# Minibinder design against an FGAM synthase-like amidotransferase

The target's only tryptophan sits at the heart of the binding site, among nonpolar side chains from a strand and a helix. The target is an Actinomycetes enzyme of the phosphoribosylformylglycinamidine (FGAM) synthase-like amidotransferase family, and the binder has 75 residues. All structures and effects on binding described here come from computer modelling, not measurement.

Target sequence: MLCESHLLPGALLPNAGLHFVCRDQRLRVENAETAWTSEYNEGQELVIPVKNRDGRYTADRETLIELADSGRIVARYLDLNPNGSLDDIAGICNEAGNVVGLMPHPEHAVESLTGPSTDGLGFFTSIVKRLVNA

Starting binder: VFSLASFLEHGSAFLFLSDRGEASLASANLSDEEIDAIIRVFEANGIDAEDLRRSLREADREGRPIVEFRNFTPQ

The two are predicted to dock like this:
């Protein structure tokens, strides 16, 4: 049983088109210094599946500015914003960088036989190296 | 404000590393191939991941969206 907590700011709303989104989505890594992204390079472009009905990230303007200024935007959508997320935000982290909320599914981009790429593996290699070097 | 339950209801991924070095992934519907790929990452770094493999398969079989794995304690 999980306790509800306020780990990340903002909310997810219904996709702007009011439909289920299922696509292989291009992303840009905006912060490669979190516990979950340290094996990527800042600016690296990934292809990772998005599969949801309520993926539209929103927050008030002050929160969006604070996220950007403090480096808490982990990834943004490239080429196409699939759901209407503000500022093209595809993922954010907490201040410590140990918690990441990500609308794309890196666990579905780890095997080329079943997914669009292996570009999601970096999340797992990042956390494994963090754990072994702790 | 986001919570783990909110992410799960919206079909999003949630990645958490605890102070104790425990890592969690909130997702579901992992294929055997995806589980194998994740396990290979742990094994390539010297981690015996058979308990993790079992946990991922059990969570998927039971339809649980939250997968927790315990990493070894740093020494």
């Amino acid at each position: 049983m999980l306790c509800e907590s306020h780990l990340l700011p903002g909310a997810l709303l219904p996709n702007a088109g009011l439909h289920f989104v299922c696509r292989d989505q291009r992303l840009r890594v905006e912060n490669a210094e979190t516990a979950w992204t340290s094996e990527y390079n800042e600016g690296q472009e990934l292809v990772i599946p998005v599969k949801n009905r309520d993926g539209r990230y929103t927050a008030d303007r002050e929160t969006l500015i604070e996220l950007a200024d403090s480096g808490r935007i982990v990834a943004r959508y490239l080429d196409l914003n699939p759901n209407g997320s503000l500022d093209d935000i595809a993922g954010i982290c907490n201040e410590a960088g140990n918690v990441v909320g990500l609308m794309p599914h890196p666990e579905h981009a780890v095997e080329s036989l079943t997914g669009p790429s292996t570009d999601g593996l970096g999340f797992f290699t990042s956390i494994v190296k963090r754990l072994v070097n702790a | 404000v986001f919570s783990l339950a909110s992410f799960l209801e919206h079909g999003s991924a949630f990645l958490f590393l605890s102070d104790r070095g425990e890592a969690s992934l909130a997702s579901a519907n992992l294929s055997d191939e995806e589980i194998d790929a994740i396990i290979r990452v742990f094994e390539a770094n010297g981690i015996d991941a058979e308990d993790l493999r079992r946990s991922l398969r059990e969570a998927d079989r039971e339809g649980r969206p939250i997968v927790e794995f315990r990493n070894f304690t740093p020494q």

The binder's first strand pairs with target Asn98, Val100 and Leu102, placing Leu15 against that tryptophan, Trp36. Its N-terminus lies along target residues 6–12, and its second helix runs from target His108 toward Val128. Substituted residues always belong to the binder, and the partners named for them belong to the target. Each trial modifies the running best, initially the starting binder, and is compared with it.

Trial 1. Leu15→Phe + Phe42→Gln. Leu15 nestles among target Trp36, Val100 and Phe123, while Phe42 rests on Val128. The pair is predicted to weaken binding greatly. No reliable complex emerges, so the new contacts are unknown. A rigid ring may fit poorly at 15, or glutamine may be too polar to cover a valine.

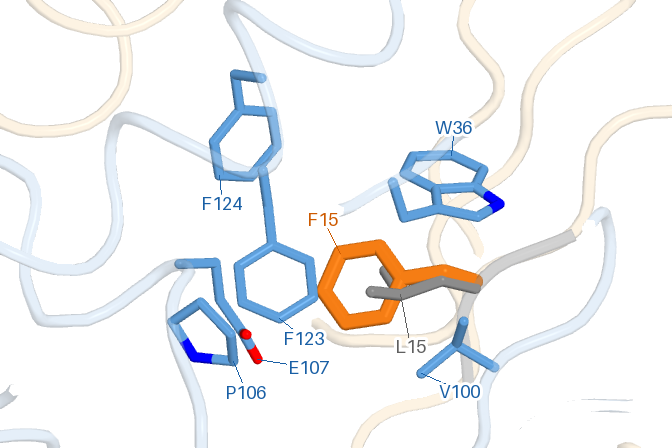
Leu15→Phe near target Trp36, Val100 and Phe123, with the old side chain gray, the new one orange and target residues blue. The close-ups each come from a single predicted structure, whose polar contacts are dashed; the text goes by what most predictions agree on, which may be fewer bonds.

Trial 2. Glu34→Arg + Phe42→Lys. Glu34 hydrogen-bonds to target His108 and touches Val110, and Phe42 covers Val128. A large reduction in affinity is expected, and the binder's placement becomes uncertain. Arginine cannot accept a hydrogen bond as glutamate does, and lysine brings charge to a nonpolar contact; either could be responsible.

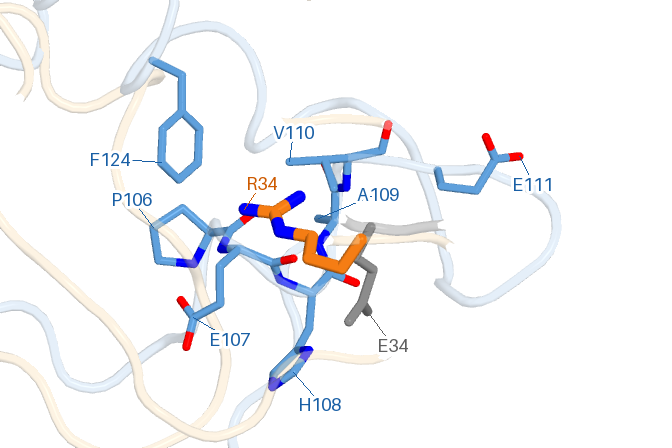
Glu34→Arg, overlaid on the earlier pose, near target His108, Val110 and Glu111.

Trial 3. Phe2→Trp + Ala13→Val + Ser27→Asn. Phe2 lies against target residues 8–12 and Tyr57, Ala13 pairs with the Leu102 backbone, and Ser27 hydrogen-bonds to Glu107. Predicted binding is essentially unchanged, and the substitutions are not kept. Trp2 reaches Ile92, Gly101 and Met103, and Val13 adds His105 and Pro106, but hydrogen bonds to Leu7 and Glu107 disappear. Gains and losses may cancel.

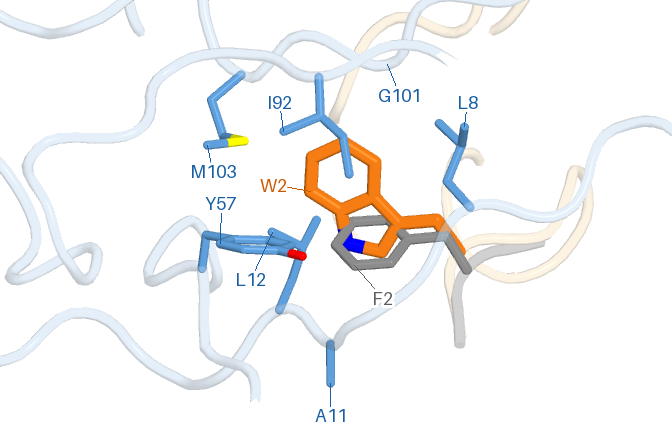
Phe2→Trp among target Leu8, Leu12, Tyr57, Ile92 and Met103.

Trial 4. Leu4→Ile + Ile38→Val. Leu4 has no consistent partner, whereas Ile38 sits on target Val110 and Phe124. Though conservative, the combination is computed to be highly unfavorable and yields no dependable pose. Valine may leave a gap over Phe124, or β-branched isoleucine may disturb the binder's first helix.

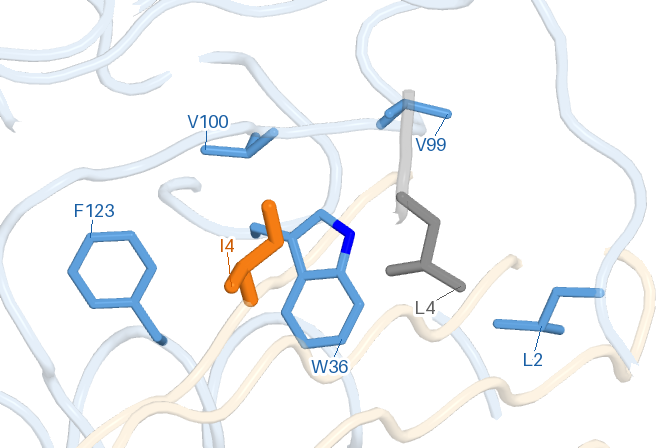
Leu4→Ile, overlaid on the earlier pose, with target Leu2, Trp36, Val99 and Phe123.

Trial 5. Leu30→Gln + Glu34→Gln. Leu30 leans on target Glu107, and Glu34 bonds to His108. Binding is predicted to weaken sharply, with no trustworthy structure to inspect. Both replacements tried for Glu34 remove its negative charge, which suggests that His108 prefers a carboxylate, but neither is tested alone.

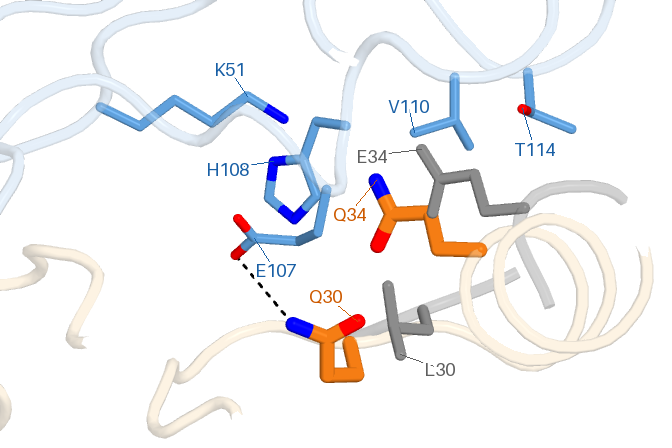
Leu30→Gln + Glu34→Gln near target Glu107, His108 and Val110.

Trial 6. Ala28→Gly + Ile66→Leu. Ala28 only grazes target His108, and Ile66 makes no lasting contact. The computed effect is neutral, so the running best stands. Gly28 brushes Glu107 and His108, and Leu66 brushes target Leu2. Binder Phe16 also gains target Leu2, while binder His10 loses its hydrogen bond to Asp54. Both substituted positions appear peripheral.

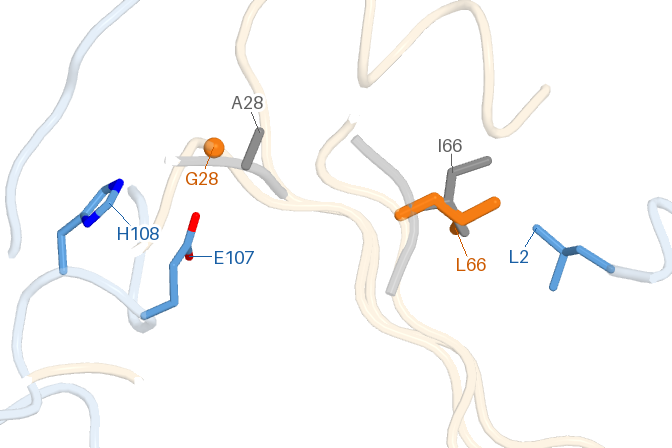
Ala28→Gly + Ile66→Leu with target Leu2, Glu107 and His108.

Trial 7. Ile38→Leu + Ile47→Asp. Ile38 bridges target Val110 and Phe124, and Ile47 meets Val132. This variant is expected to reduce affinity. Leu38 keeps only Phe124, Asp47 has no stable partner, and binder Val41 and Asn45 both let go of Val128. The binder probably loosens along the target's nonpolar helix, where aspartate is a poor match.

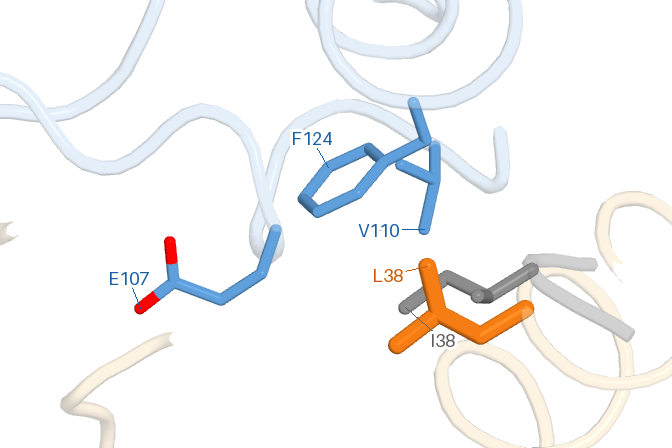
Ile38→Leu beside target Glu107, Val110 and Phe124.

Trial 8. Ser12→His + Ala37→Ile. Ser12 skims several target residues, including Leu102, Met103 and His105, and Ala37 faces Val110. The result is computed to be strongly unfavorable. The complex cannot be modelled with confidence, but both substitutions add bulk close to the target, so crowding is a plausible cause.

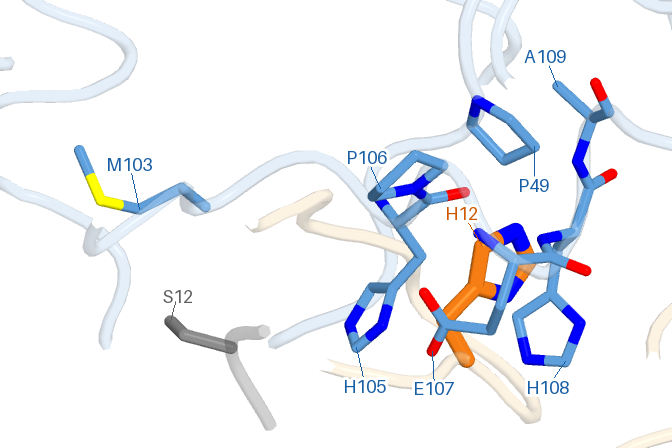
Ser12→His, overlaid on the earlier pose, near target Met103, His105 and Pro106.

Trial 9. Phe2→Leu + Ser12→Gly + Phe16→Glu. Phe2 contacts target residues 7–12 and Tyr57, Ser12 lies lightly against Met103 and His105, and Phe16 rests on Val99. Together they are predicted to strengthen binding greatly, and this variant becomes the running best. Leu2 retains most of the old contacts, and Glu16 keeps Val99 while adding a hydrogen bond to His6. Binder Phe7 gains Leu102 and Met103, although binder Arg40 loses its salt bridge to Glu111. Glycine may let the loop settle more closely, and the new hydrogen bond may help, but the three contributions cannot be separated.

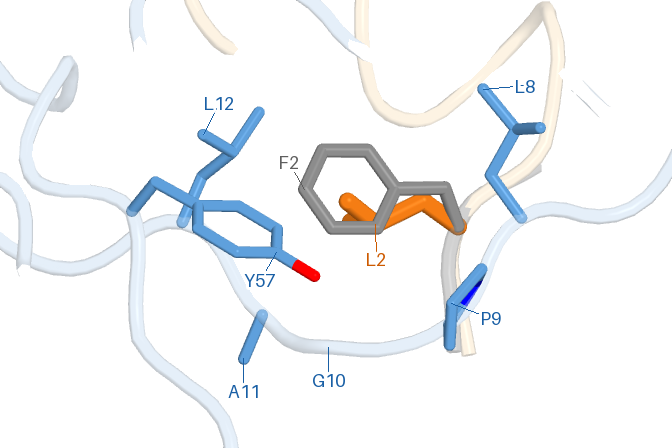
Phe2→Leu against target Leu8, Ala11, Leu12 and Tyr57.

Trial 10. Phe14→Tyr + Asn29→Asp + Glu68→Arg. Phe14 touches target Leu8 and Val99, Asn29 is just within reach of His108, and Glu68 has no regular partner. Affinity is expected to fall. Tyr14 hydrogen-bonds to the His6 backbone but loses Leu8, while the other two positions gain nothing. The hydroxyl may not repay the cost of entering a largely nonpolar spot.

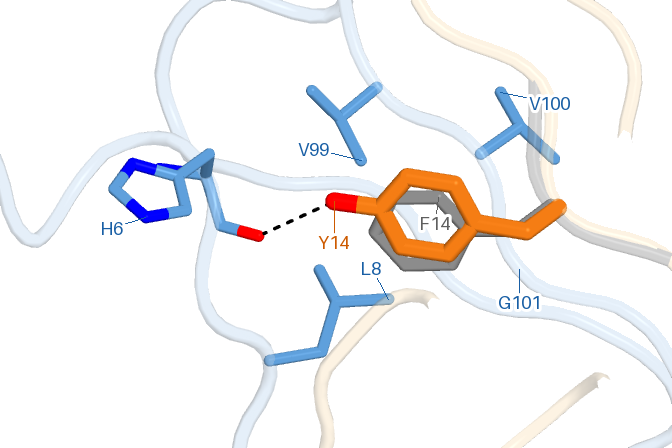
Phe14→Tyr near target His6, Leu8 and Val99.

Trial 11. Phe7→Trp + Ser24→Glu + Glu33→Arg. Phe7 fills a patch formed by target Leu8, Leu12 and residues 101–103. Ser24 grazes Trp36, and Glu33 lies against Glu111 and Leu113. The set is predicted to weaken binding substantially. All three new side chains keep the old partners, and Arg33 forms no salt bridge, so the contacts offer little explanation.

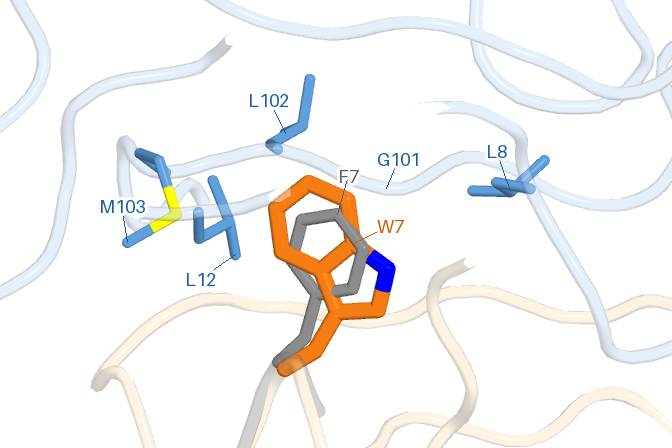
Phe7→Trp among target Leu8, Leu12, Leu102 and Met103.

Trial 12. Val1→Gln + Glu33→Arg. Val1 touches target Leu7 and makes a backbone hydrogen bond with Gly10, while Glu33 sits by Glu111 and Leu113. This pairing is computed to be favorable and is carried forward as the running best. Gln1 preserves the valine's contacts, and Arg33 now forms a salt bridge with Glu111. Putting a positive charge beside that glutamate is a likely benefit, though Gln1 may contribute. The loss in trial 11 therefore probably stems from Trp7 or Glu24.

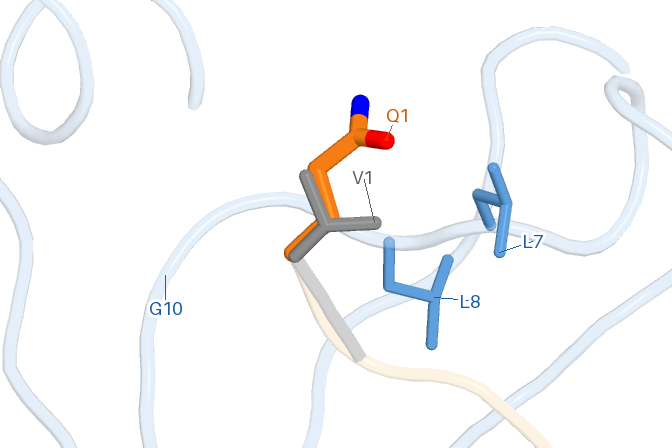
Val1→Gln beside target Leu7, Leu8 and Gly10.

Trial 13. Phe7→Trp + Phe14→Tyr + Phe72→Leu. Phe7 occupies the patch between target Leu8 and Met103, Phe14 contacts His6 and Val99, and Phe72 hardly reaches Leu131. Weaker binding is predicted. Trp7 adds Ile92 and a hydrogen bond to the Leu102 backbone, Tyr14 bonds to the His6 backbone, and Leu72 loses touch with the target. The extra bonds may not offset the cost of accommodating larger, more polar rings.

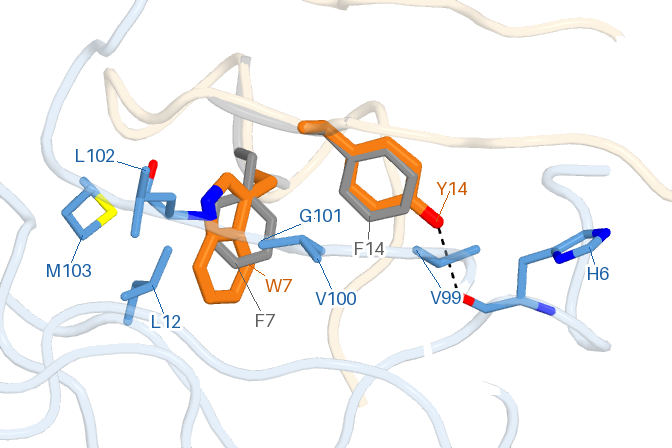
Phe7→Trp + Phe14→Tyr with target His6, Val99, Leu102 and Met103.

Trial 14. Phe7→Trp + Asn29→Asp + Asp60→Lys. Phe7 sits on target Leu8, Leu12 and residues 101–103, Asn29 skims His108, and Asp60 has no steady partner. The change is computed to be unfavorable. Contacts at these positions stay the same, but binder Leu15 loses Leu102. Tryptophan may nudge the paired strand, although Asp29 also appears in the unfavorable trial 10.

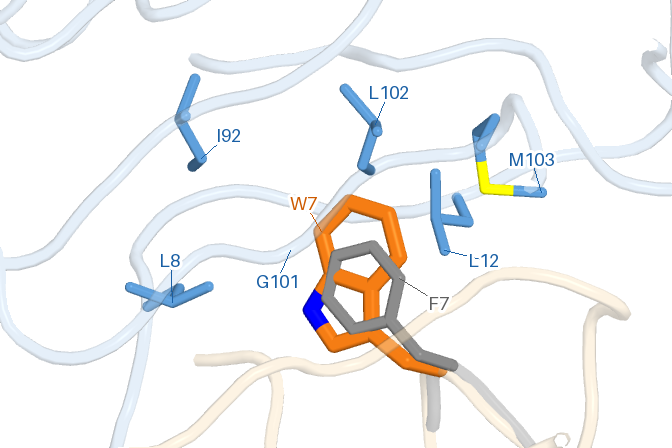
Phe7→Trp with target Leu8, Leu12, Ile92 and Leu102.

Trial 15. Glu9→Arg + Ile66→Asn + Phe72→Leu. Of these, only Phe72 reaches the target, and only faintly, at Leu131. The substitutions are expected to reduce affinity. None of the new side chains holds a contact, so the interface does not explain the loss. Asparagine in the binder's third strand might destabilize its fold.

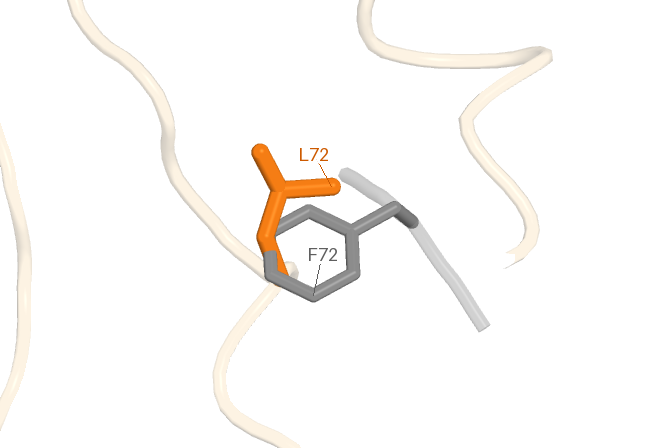
Phe72→Leu, with the old binder overlaid on the new pose and no target residue close enough to draw.

Trial 16. Phe7→Trp + Phe14→Tyr. Phe7 covers target Leu8, Leu12 and residues 101–103, and Phe14 touches His6 and Val99. The model predicts much weaker binding. Trp7 gains no partners, Tyr14 again bonds to the His6 backbone, and binder Leu2 loses Tyr57. Every variant carrying either substitution has scored below the running best, suggesting that phenylalanine suits both sites. Why the loss exceeds that in trial 13 is unclear.

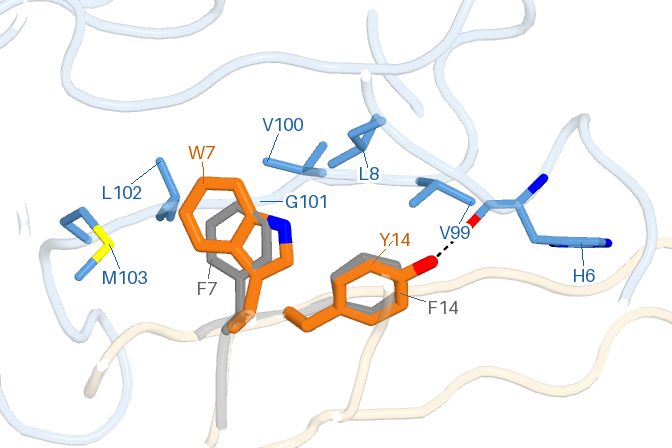
Phe7→Trp + Phe14→Tyr near target His6, Leu8, Val99 and Leu102.

Trial 17. Phe7→Val + Leu15→Phe + Leu25→Tyr. Phe7 spans the patch from target Leu8 to Met103, Leu15 meets Trp36, Val100, Leu102 and Phe123, and Leu25 lies on Glu107 and Phe124. Affinity is expected to drop steeply. Val7 only brushes Leu12 and Leu102, Phe15 trades packing on Val100 for Pro106 and Phe124, and Tyr25 keeps the same partners. Valine probably underfills its patch, and Phe15, also present in trial 1, may add to the loss.

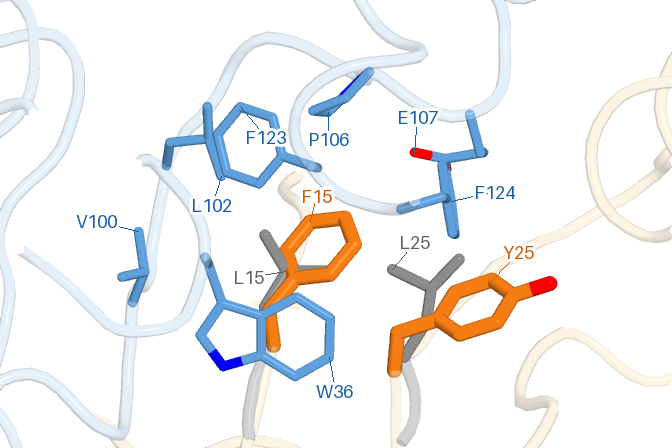
Leu15→Phe + Leu25→Tyr among target Trp36, Val100, Glu107 and Phe124.

The best design overall comes from trial 12 and carries Val1→Gln + Phe2→Leu + Ser12→Gly + Phe16→Glu + Glu33→Arg. It is predicted to bind much more strongly than the starting binder, with a confidently modelled interface.

Final binder: QLSLASFLEHGGAFLELSDRGEASLASANLSDREIDAIIRVFEANGIDAEDLRRSLREADREGRPIVEFRNFTPQ

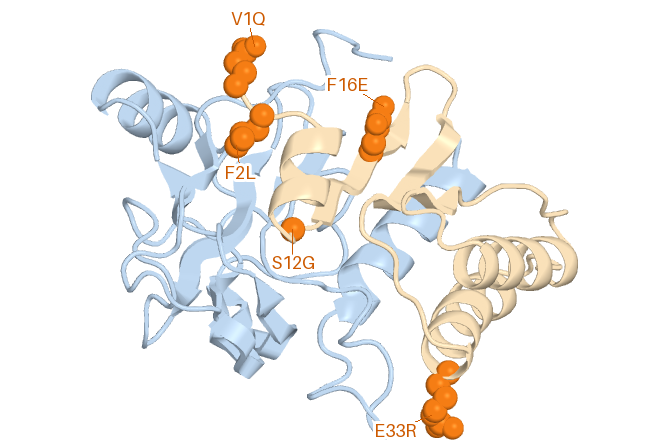
The final complex, with the target pale blue, the binder pale orange and side chains that differ from the start as orange spheres.

The predictions favor a binder whose strand pairs with target Asn98, Val100 and Leu102, flanked by closely fitted nonpolar side chains. On the binder, these are phenylalanine at 7 and 14, leucine at 15 against target Trp36, and Ile38, Phe42 and Ile47 along the target helix from Phe124 to Val132. Leucine suffices at 2, and small residues are preferred at 12 and 37. Around this core, the favored charges are binder Glu16 by target His6, Glu34 by His108 and Arg33 by Glu111.

The predictions disfavor variants with tryptophan or valine at binder position 7, tyrosine at 14, phenylalanine at 15, added bulk at 12 and 37, or polar residues at 42 and 47. Because every trial combines substitutions, each single-position preference remains an inference.